The target is a type II toxin-antitoxin system PemK/MazF family toxin from the Microgenomates group.

Target sequence: MPMRWRPTLLRERKMYKAGDIYLTKFHPSYGDELKKFRPCVVLFDQIDSRFVTIVPLTSQAKIHYPTAEFILKPTSTNNLEKSSLLLCWYLQSFDKKRLQKKLGELDKSDLLKLRSSLKQLLI

Starting minibinder sequence: MKLLERIREFVKAGASEEEVREAVNELFEAIRNGEVTDEESYRDTIASIALLIEALWKMEEAEEANQ

Predicted starting complex, target first:
């Protein structure tokens, strides 16, 4: 049997899992704005698509929507440099090329909190 | 009928994983193309995407439980 046929294996390996944290390139306007790189949390890998669904992290300190935002503190698994606000309502579809480097992943309790926060959008 | 309610019925009727993934792509494409022009429609669209993602997560959980 030839060894070169492997498309099923590659397809079944999800490149981006829910809860993964990536340093991500935002598109600043060229010329007058600074290029921005920010961490984002992956919600959904659109397999067979150039896109991935994310929610952003921000360094802003103030929670405005307590049912859809919460603070992530640095841990050894998420590798965040500082406490960050997760904007669980701000779903965006990004080209996968914007995801530069995996920083880590949410621990289980934070992932459950994210999922709970998304359910609050349905009310 | 709001989009969110149509998406609830779509999922309830037994949409496949592929159909749900396609719906997520279509809703984000509508946003990118400027077809979602007001705050109410934007919130309705975002809630609809969140529902679809939750459905996908439930499908993944069911698949993992059968392994």
């Amino acid at each position: 049997m030839p060894m070169r046929w492997r498309p099923t294996l590659l397809r079944e390996r999800k490149m981006y899992k829910a809860g993964d944290i990536y340093l991500t390139k935002f598109h600043p306007s060229y010329g007058d704005e600074l290029k921005k790189f920010r961490p984002c949390v992956v919600l959904f890998d659109q397999i067979d698509s150039r896109f991935v669904t994310i929610v952003p992290l921000t360094s802003q300190a103030k929670i405005h929507y307590p049912t859809a935002e919460f603070i992530l503190k640095p841990t050894s698994t998420n590798n965040l440099e500082k406490s960050s606000l997760l904007l669980c309502w701000y779903l965006q579809s990004f080209d996968k090329k914007r995801l530069q480097k995996k920083l880590g992943e949410l621990d289980k309790s934070d992932l459950l909190k994210l999922r709970s926060s998304l359910k609050q959008l349905l009310i | 009928m709001k989009l969110l309610e149509r998406i609830r019925e779509f999922v309830k009727a037994g949409a496949s994983e592929e159909e749900v993934r396609e719906a997520v792509n279509e809703l984000f494409e509508a946003i990118r193309n400027g077809e979602v022009t007001d705050e109410e429609s934007y919130r309705d669209t975002i809630a609809s995407i969140a529902l679809l993602i939750e459905a996908l997560w439930k499908m993944e959980e069911a698949e993992e439980a059968n392994q």

All structures and binding effects described here were predicted by computation rather than measured in a laboratory.

## Design 1

Two binder substitutions, L to D at position 4 and E to L at position 60, gave a design that scored far below the start. L4, in helix 1, had only grazed target L122, and E60, in helix 3, had no stable partner. The variant could not be placed reliably on the target, and those sparse contacts do not explain why.

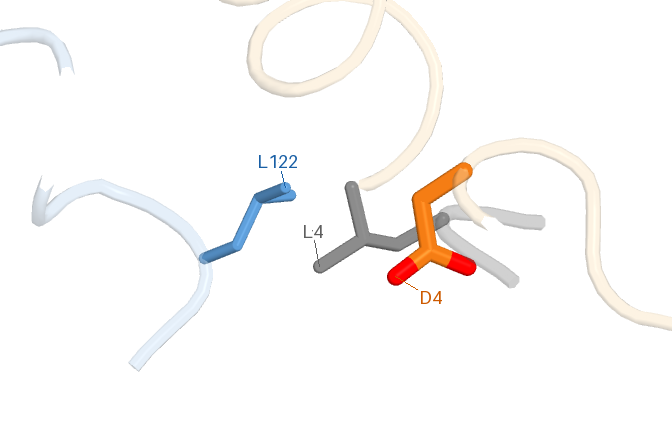
L to D at binder position 4 near target L122, with the old side chain gray, the new one orange and the target blue. Throughout, dashed lines are the polar contacts of just the one model drawn; the text follows the consensus of the predictions, so the two can differ.

## Design 2

With Y to L at position 42 and E to A at position 61, predicted binding was much weaker than for the start. Both sit in helix 3, where Y42 had brushed target Y90 and L91, and E61 had formed a salt bridge with target R115. Alanine cannot keep that charge pair, a plausible cost, but no dependable complex emerged to inspect.

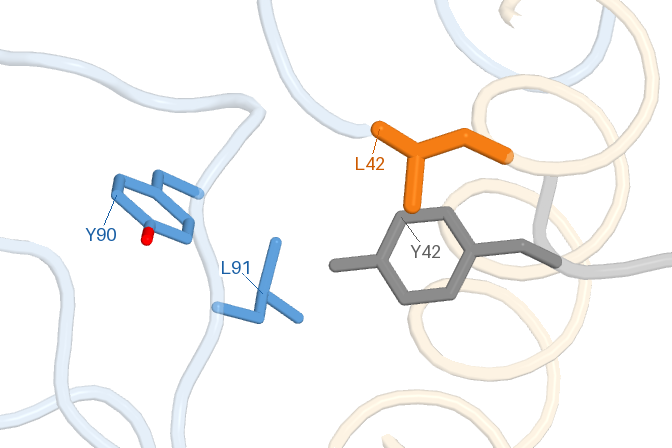
Y to L at binder position 42, beside target Y90 and L91.

## Design 3

Changing E to F at position 17 and A to V at position 50 greatly increased predicted affinity over the start. In helix 2, E17 had made no lasting contact, whereas F17 lay against target F44. In helix 3, A50 had scarcely reached a cluster of target leucines, while V50 nestled against L91, L118 and L122. Binder R21 also shifted from target F44 and D45 to Q46 and I47.

Both substitutions probably buried more nonpolar surface, though their shares cannot be separated. Both were carried forward.

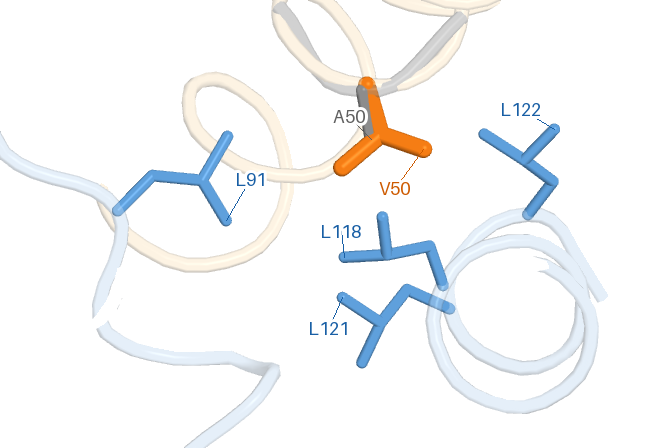
A to V at binder position 50, among target L91, L118, L121 and L122.

## Design 4

V to L at position 50 and W to A at position 57 ranked far worse than design 3, the best design so far. L50 still met target L118 and L122 but lost L91. W57 had spread across target A18, L43, F44, R115 and L118 and hydrogen-bonded to the L43 backbone, whereas A57 only skimmed F44. The salt bridge from binder E61 to target R115 also went. Removing the indole looks like the larger cost, but it was not tested alone.

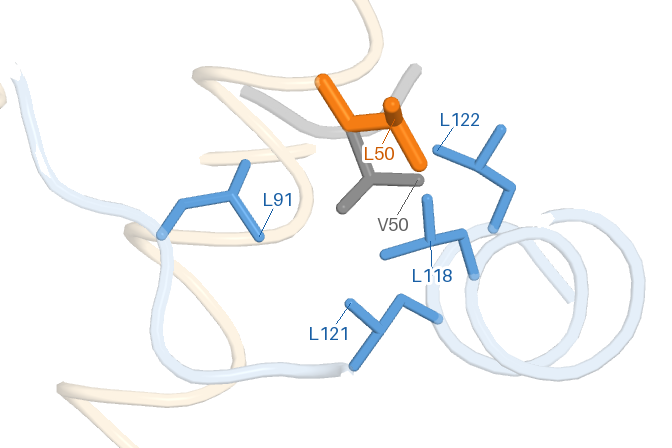
V to L at binder position 50, with target L91, L118, L121 and L122.

## Design 5

Together, V to A at position 24 and F to Y at position 28 were predicted to impair binding severely relative to design 3. In helix 2, V24 had lightly contacted target Q46 and T53, and F28 had rested on target T53, L91, Q92 and S93. A smaller side chain could loosen this patch and a hydroxyl could be costly to bury, but the new binding geometry was too uncertain to tell.

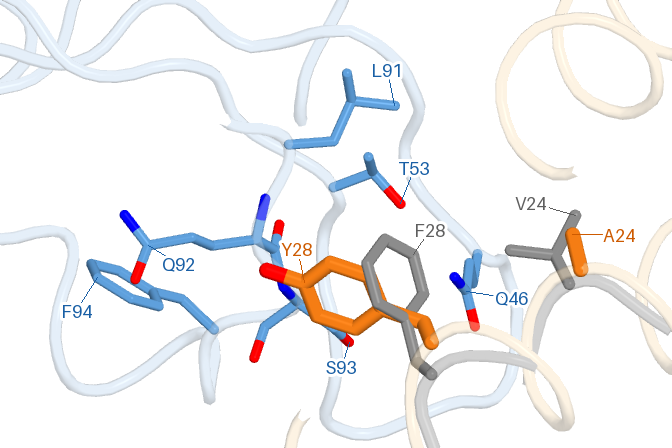
F to Y at binder position 28 and V to A at position 24, overlaid on the earlier pose with target Q46, T53, L91, Q92 and S93.

## Design 6

The design carrying L to I at position 51 and E to Y at position 54 scored far below design 3. L51 had leaned on target L122, and E54 had sat at the fringe of target R115, L118 and K119. No trustworthy placement was found. Branching nearer the backbone may fit helix 3 poorly, and tyrosine gives up a negative charge beside basic target residues.

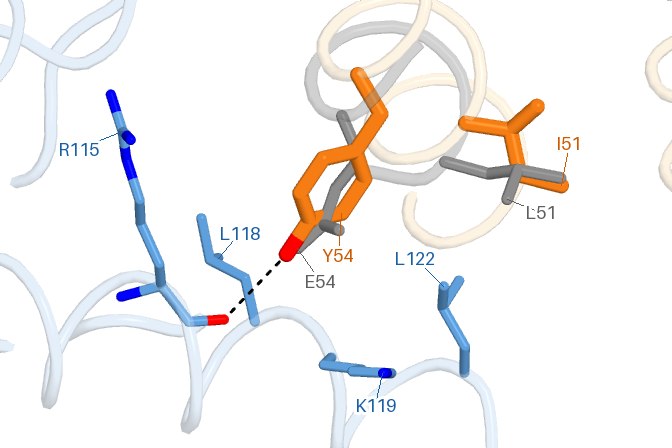
E to Y at binder position 54 and L to I at position 51, with target R115, L118, K119 and L122.

## Design 7

After V to S at position 24 and Y to M at position 42, predicted affinity decreased sharply from design 3. S24 kept a faint contact with target Q46 but not T53, and M42 lost the tyrosine's light touch on target W89 and Y90. Binder I46 also came away from target L91, suggesting that marginal residues can support the packing around them.

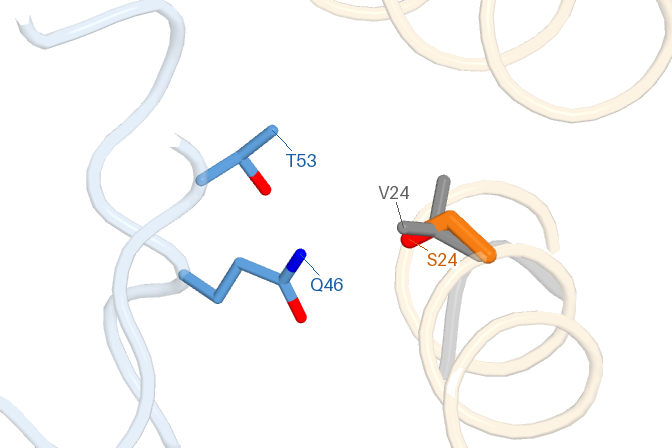
V to S at binder position 24, near target Q46 and T53.

## Design 8

R to A at position 21 and E to D at position 26 were predicted to improve binding over design 3. R21 had lain along target Q46 and hydrogen-bonded to the I47 backbone, whereas A21 sat directly against I47. Position 26 had no stable target contact before or after.

The rest of helix 2 adjusted: binder F17 moved from target F44 to I47, binder V24 met target Q46, and binder N25 gained a hydrogen bond to the target I47 backbone. The small alanine may have let the helix settle closer, though it was not tested separately. Both substitutions were kept, making this the best design so far.

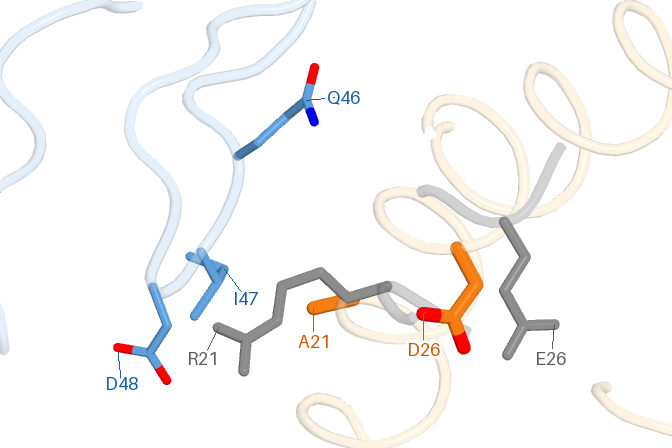
R to A at binder position 21 and E to D at position 26, with target Q46, I47 and D48.

## Design 9

Pairing L to E at position 4 with E to D at position 60 made predicted binding much weaker than in design 8. E4 still grazed target L122, and D60 retained a salt bridge to target K14. Elsewhere, binder R8 lost its hydrogen bond to the target L122 backbone, and binder A21 and V24 left target I47 and Q46, although binder E54 gained a salt bridge to target R115. As in design 1, an acid replacing L4 may have disturbed the helical bundle, but position 60 changed both times too.

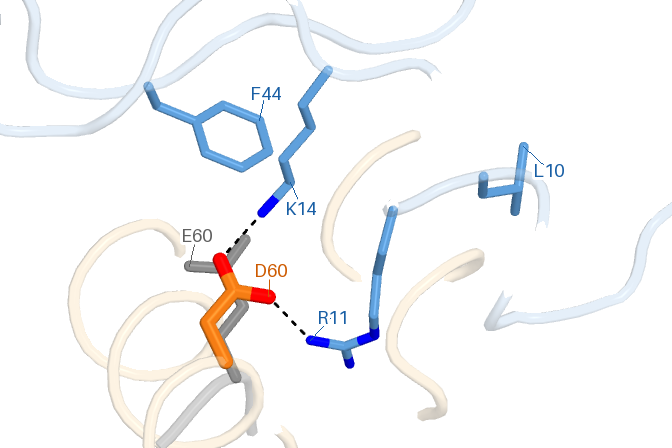
E to D at binder position 60, with target L10, R11, K14 and F44.

## Design 10

A to G at position 47 and V to D at position 50 ranked far worse than design 8. Binder A47 had just reached target L121 and L122, while V50 had fitted among target L91, L118 and L122. The complex could no longer be modelled with confidence. A carboxylate among leucines would lose water without gaining a partner, and glycine may have weakened helix 3.

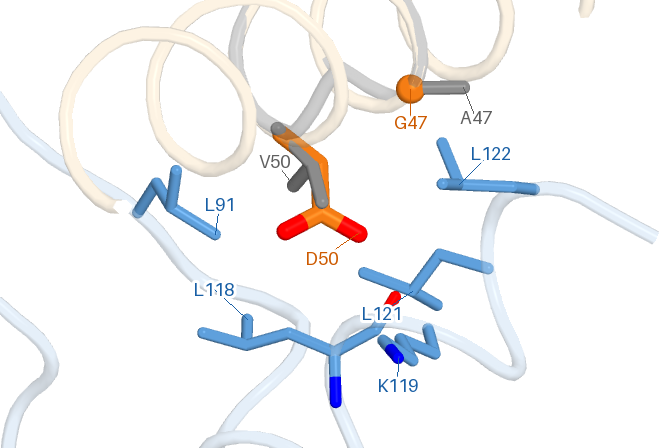
V to D at binder position 50 and A to G at position 47, overlaid on the earlier pose with target L91, L118, L121 and L122.

## Design 11

With E to F at position 18 and I to Y at position 53, the design scored below design 8. Binder position 18 exchanged a glancing contact with target R6 for packing against I47. Binder Y53 kept the isoleucine's contacts with target F44 and T53, adding L43 and a hydrogen bond to T53. However, binder V24, V50 and W57 lost their hold on target Q46, L91 and A18, respectively, so the added bulk may have displaced useful neighbours.

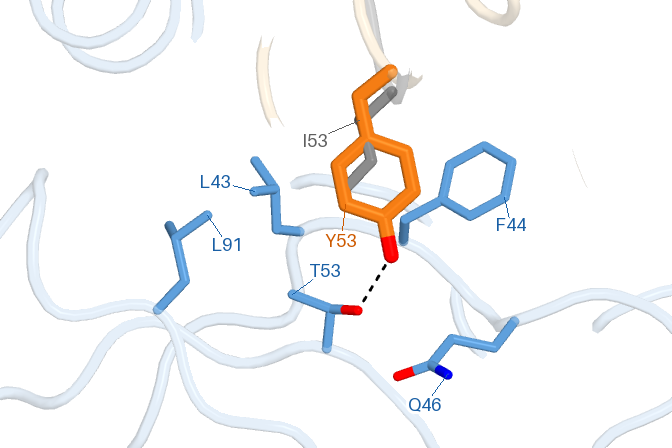
I to Y at binder position 53, with target L43, F44, Q46, T53 and L91.

## Design 12

Substituting V to L at position 24 and R to H at position 32 decreased predicted affinity relative to design 8. Position 24 switched from target Q46 to F44, while binder I53 lost F44, perhaps crowded out. R32 had rested on target F51 and hydrogen-bonded to S93. Histidine did neither, probably for lack of reach.

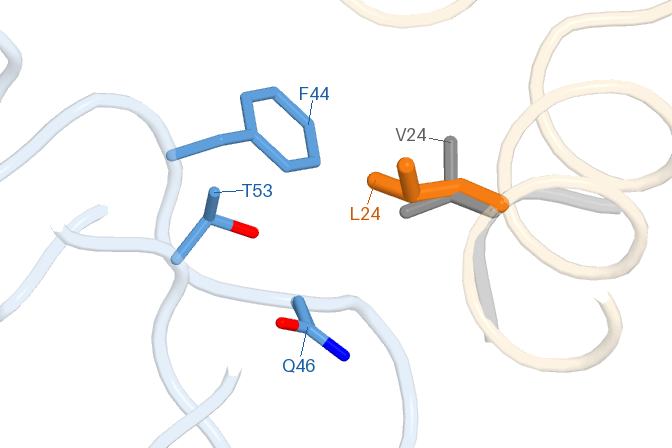
V to L at binder position 24, beside target F44, Q46 and T53.

## Design 13

V to K at position 50 and L to M at position 56 were predicted to impair binding greatly compared with design 8. V50 had occupied the target's leucine cluster, and L56 had covered target F44. The variant had no well-defined bound position. Together with design 10, this suggests that the cluster disfavors either charge, although each design included a second substitution.

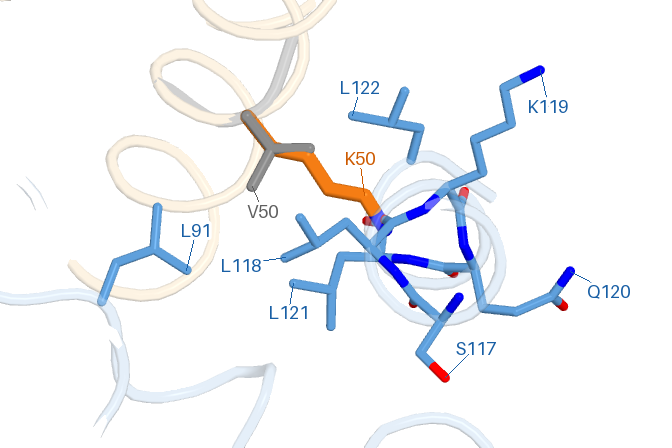
V to K at binder position 50, overlaid on the earlier pose with target L91, L118, L121 and L122.

## Design 14

Combining R to I at position 8 with F to Y at position 28 gave a design that ranked far worse than design 8. Isoleucine could not replace the hydrogen bond from R8, in helix 1, to the target L122 backbone. Y28 retained the ring's contacts with target Q46, T53, Q92 and S93. The arginine is the visible loss, but tyrosine also appeared in design 5 and may carry its own cost.

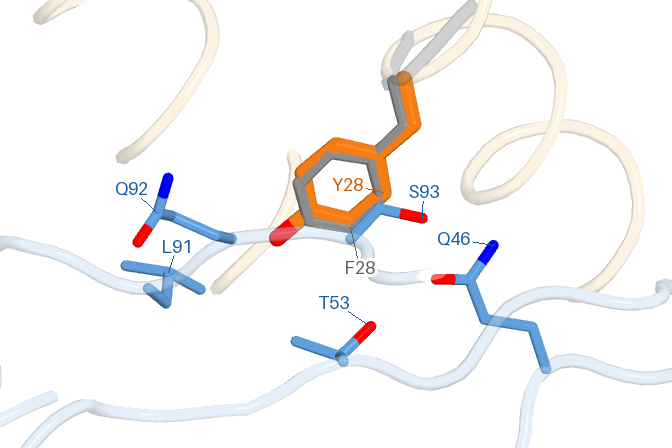
F to Y at binder position 28, with target Q46, T53, L91, Q92 and S93.

## Design 15

For E to D at position 18 with S to A at position 41, predicted binding was far weaker than for design 8. E18 had only brushed target R6, and S41 had no persistent target contact. The variant could not be positioned reliably, a result these contacts leave unexplained.

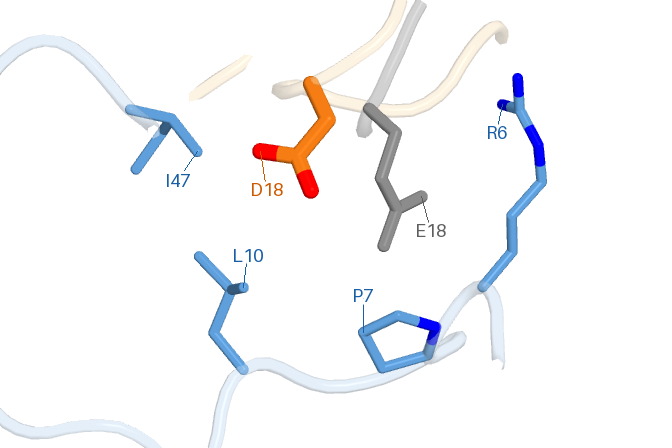
E to D at binder position 18, overlaid on the earlier pose with target R6, P7, L10 and I47.

## Design 16

F to V at position 17 and R to D at position 32 scored far below design 8. F17 had spanned target L10 and I47, whereas the smaller valine met W5 instead. D32 lost the arginine's contacts with target F51 and S93, and binder V24 left target Q46. Helix 2 thus appeared to lose support at both ends.

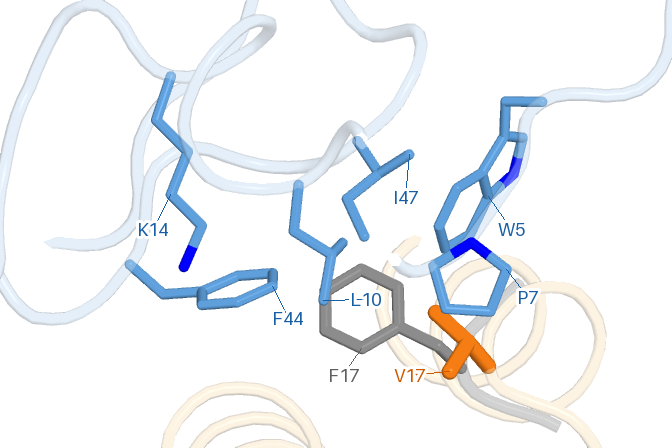
F to V at binder position 17, with target W5, L10, F44 and I47.

## Design 17

Following R to V at position 8 and R to W at position 32, predicted affinity decreased steeply from design 8. Neither new residue held a target contact, so the hydrogen bonds to target L122 and S93 disappeared. Binder A21 and N25 also parted from target I47, and binder V24 from target Q46, though binder F17 regained target F44. Nonpolar side chains apparently could not stand in for these long, flexible hydrogen-bond donors.

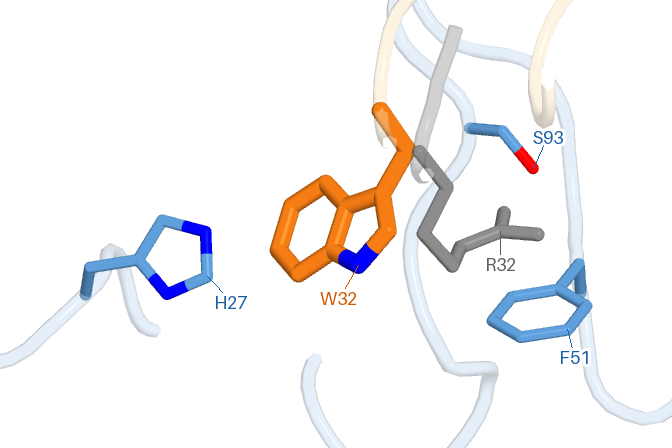
R to W at binder position 32, with target H27, F51 and S93.

## Design 18

The design with E to D at position 18 and L to Y at position 56 ranked worse than design 8. D18 lost the faint contact with target R6, while Y56 stayed on target F44. Binder V24 and E54 gained contacts with target F44 and R115, but binder F17 left target I47, binder I53 left target T53, and binder W57 lost its hydrogen bond to target L43. The larger ring may have shifted the fit, although D18 could also have contributed.

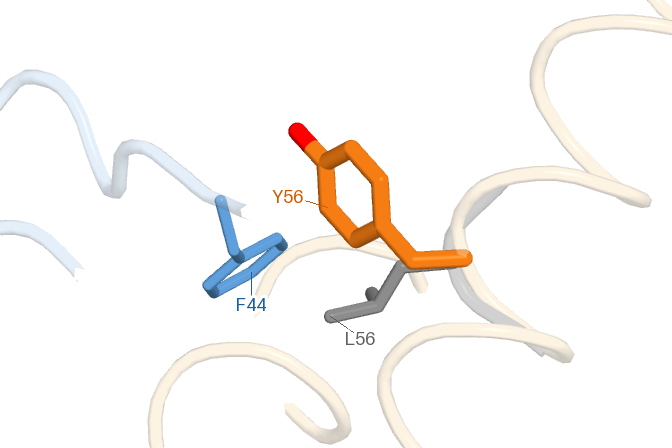
L to Y at binder position 56, beside target F44.

## The best design overall

Design 8 finished best, with much stronger predicted binding than the start and a confidently modelled interface. It carried E to F at position 17, R to A at position 21, E to D at position 26 and A to V at position 50.

Final sequence: MKLLERIREFVKAGASFEEVAEAVNDLFEAIRNGEVTDEESYRDTIASIVLLIEALWKMEEAEEANQ

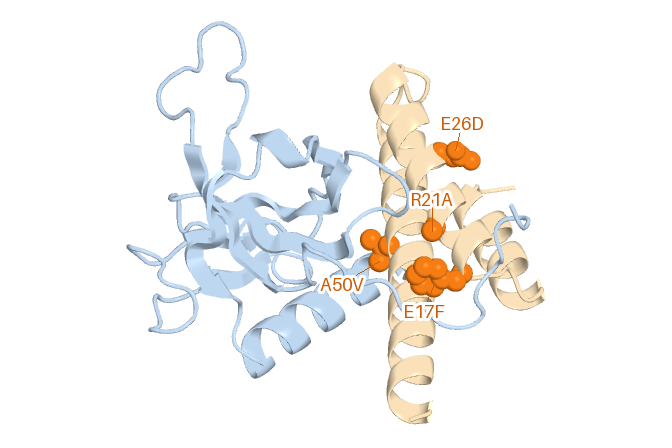
The whole final complex, with the target pale blue, the binder pale orange and the side chains that differ from the start as orange spheres.

## What this target wants from a binder

The predictions favored a closely fitted nonpolar face on binder helix 3. That meant a compact valine at 50 for target L91, L118 and L122, flanked by binder I46 and L51, and aliphatic residues at 53 and 56 for target F44. Tryptophan at 57 supplied broad packing and a hydrogen bond to the target L43 backbone, while glutamates at 60 and 61 paired with target K14 and R115.

On helix 2, they favored an aromatic residue at 17, a small one at 21, valine at 24 and asparagine at 25 around target Q46 and I47, with phenylalanine at 28 over target T53, Q92 and S93. Arginines at binder positions 8 and 32 provided the reach to hydrogen-bond with target L122 and S93.

Because substitutions came in pairs, these individual preferences remain inferences. The predictions argued against charge at binder positions 4 and 50, shrinking W57, replacing R8 or R32, and adding bulk at 24, 53 or 56 at the expense of neighbouring contacts.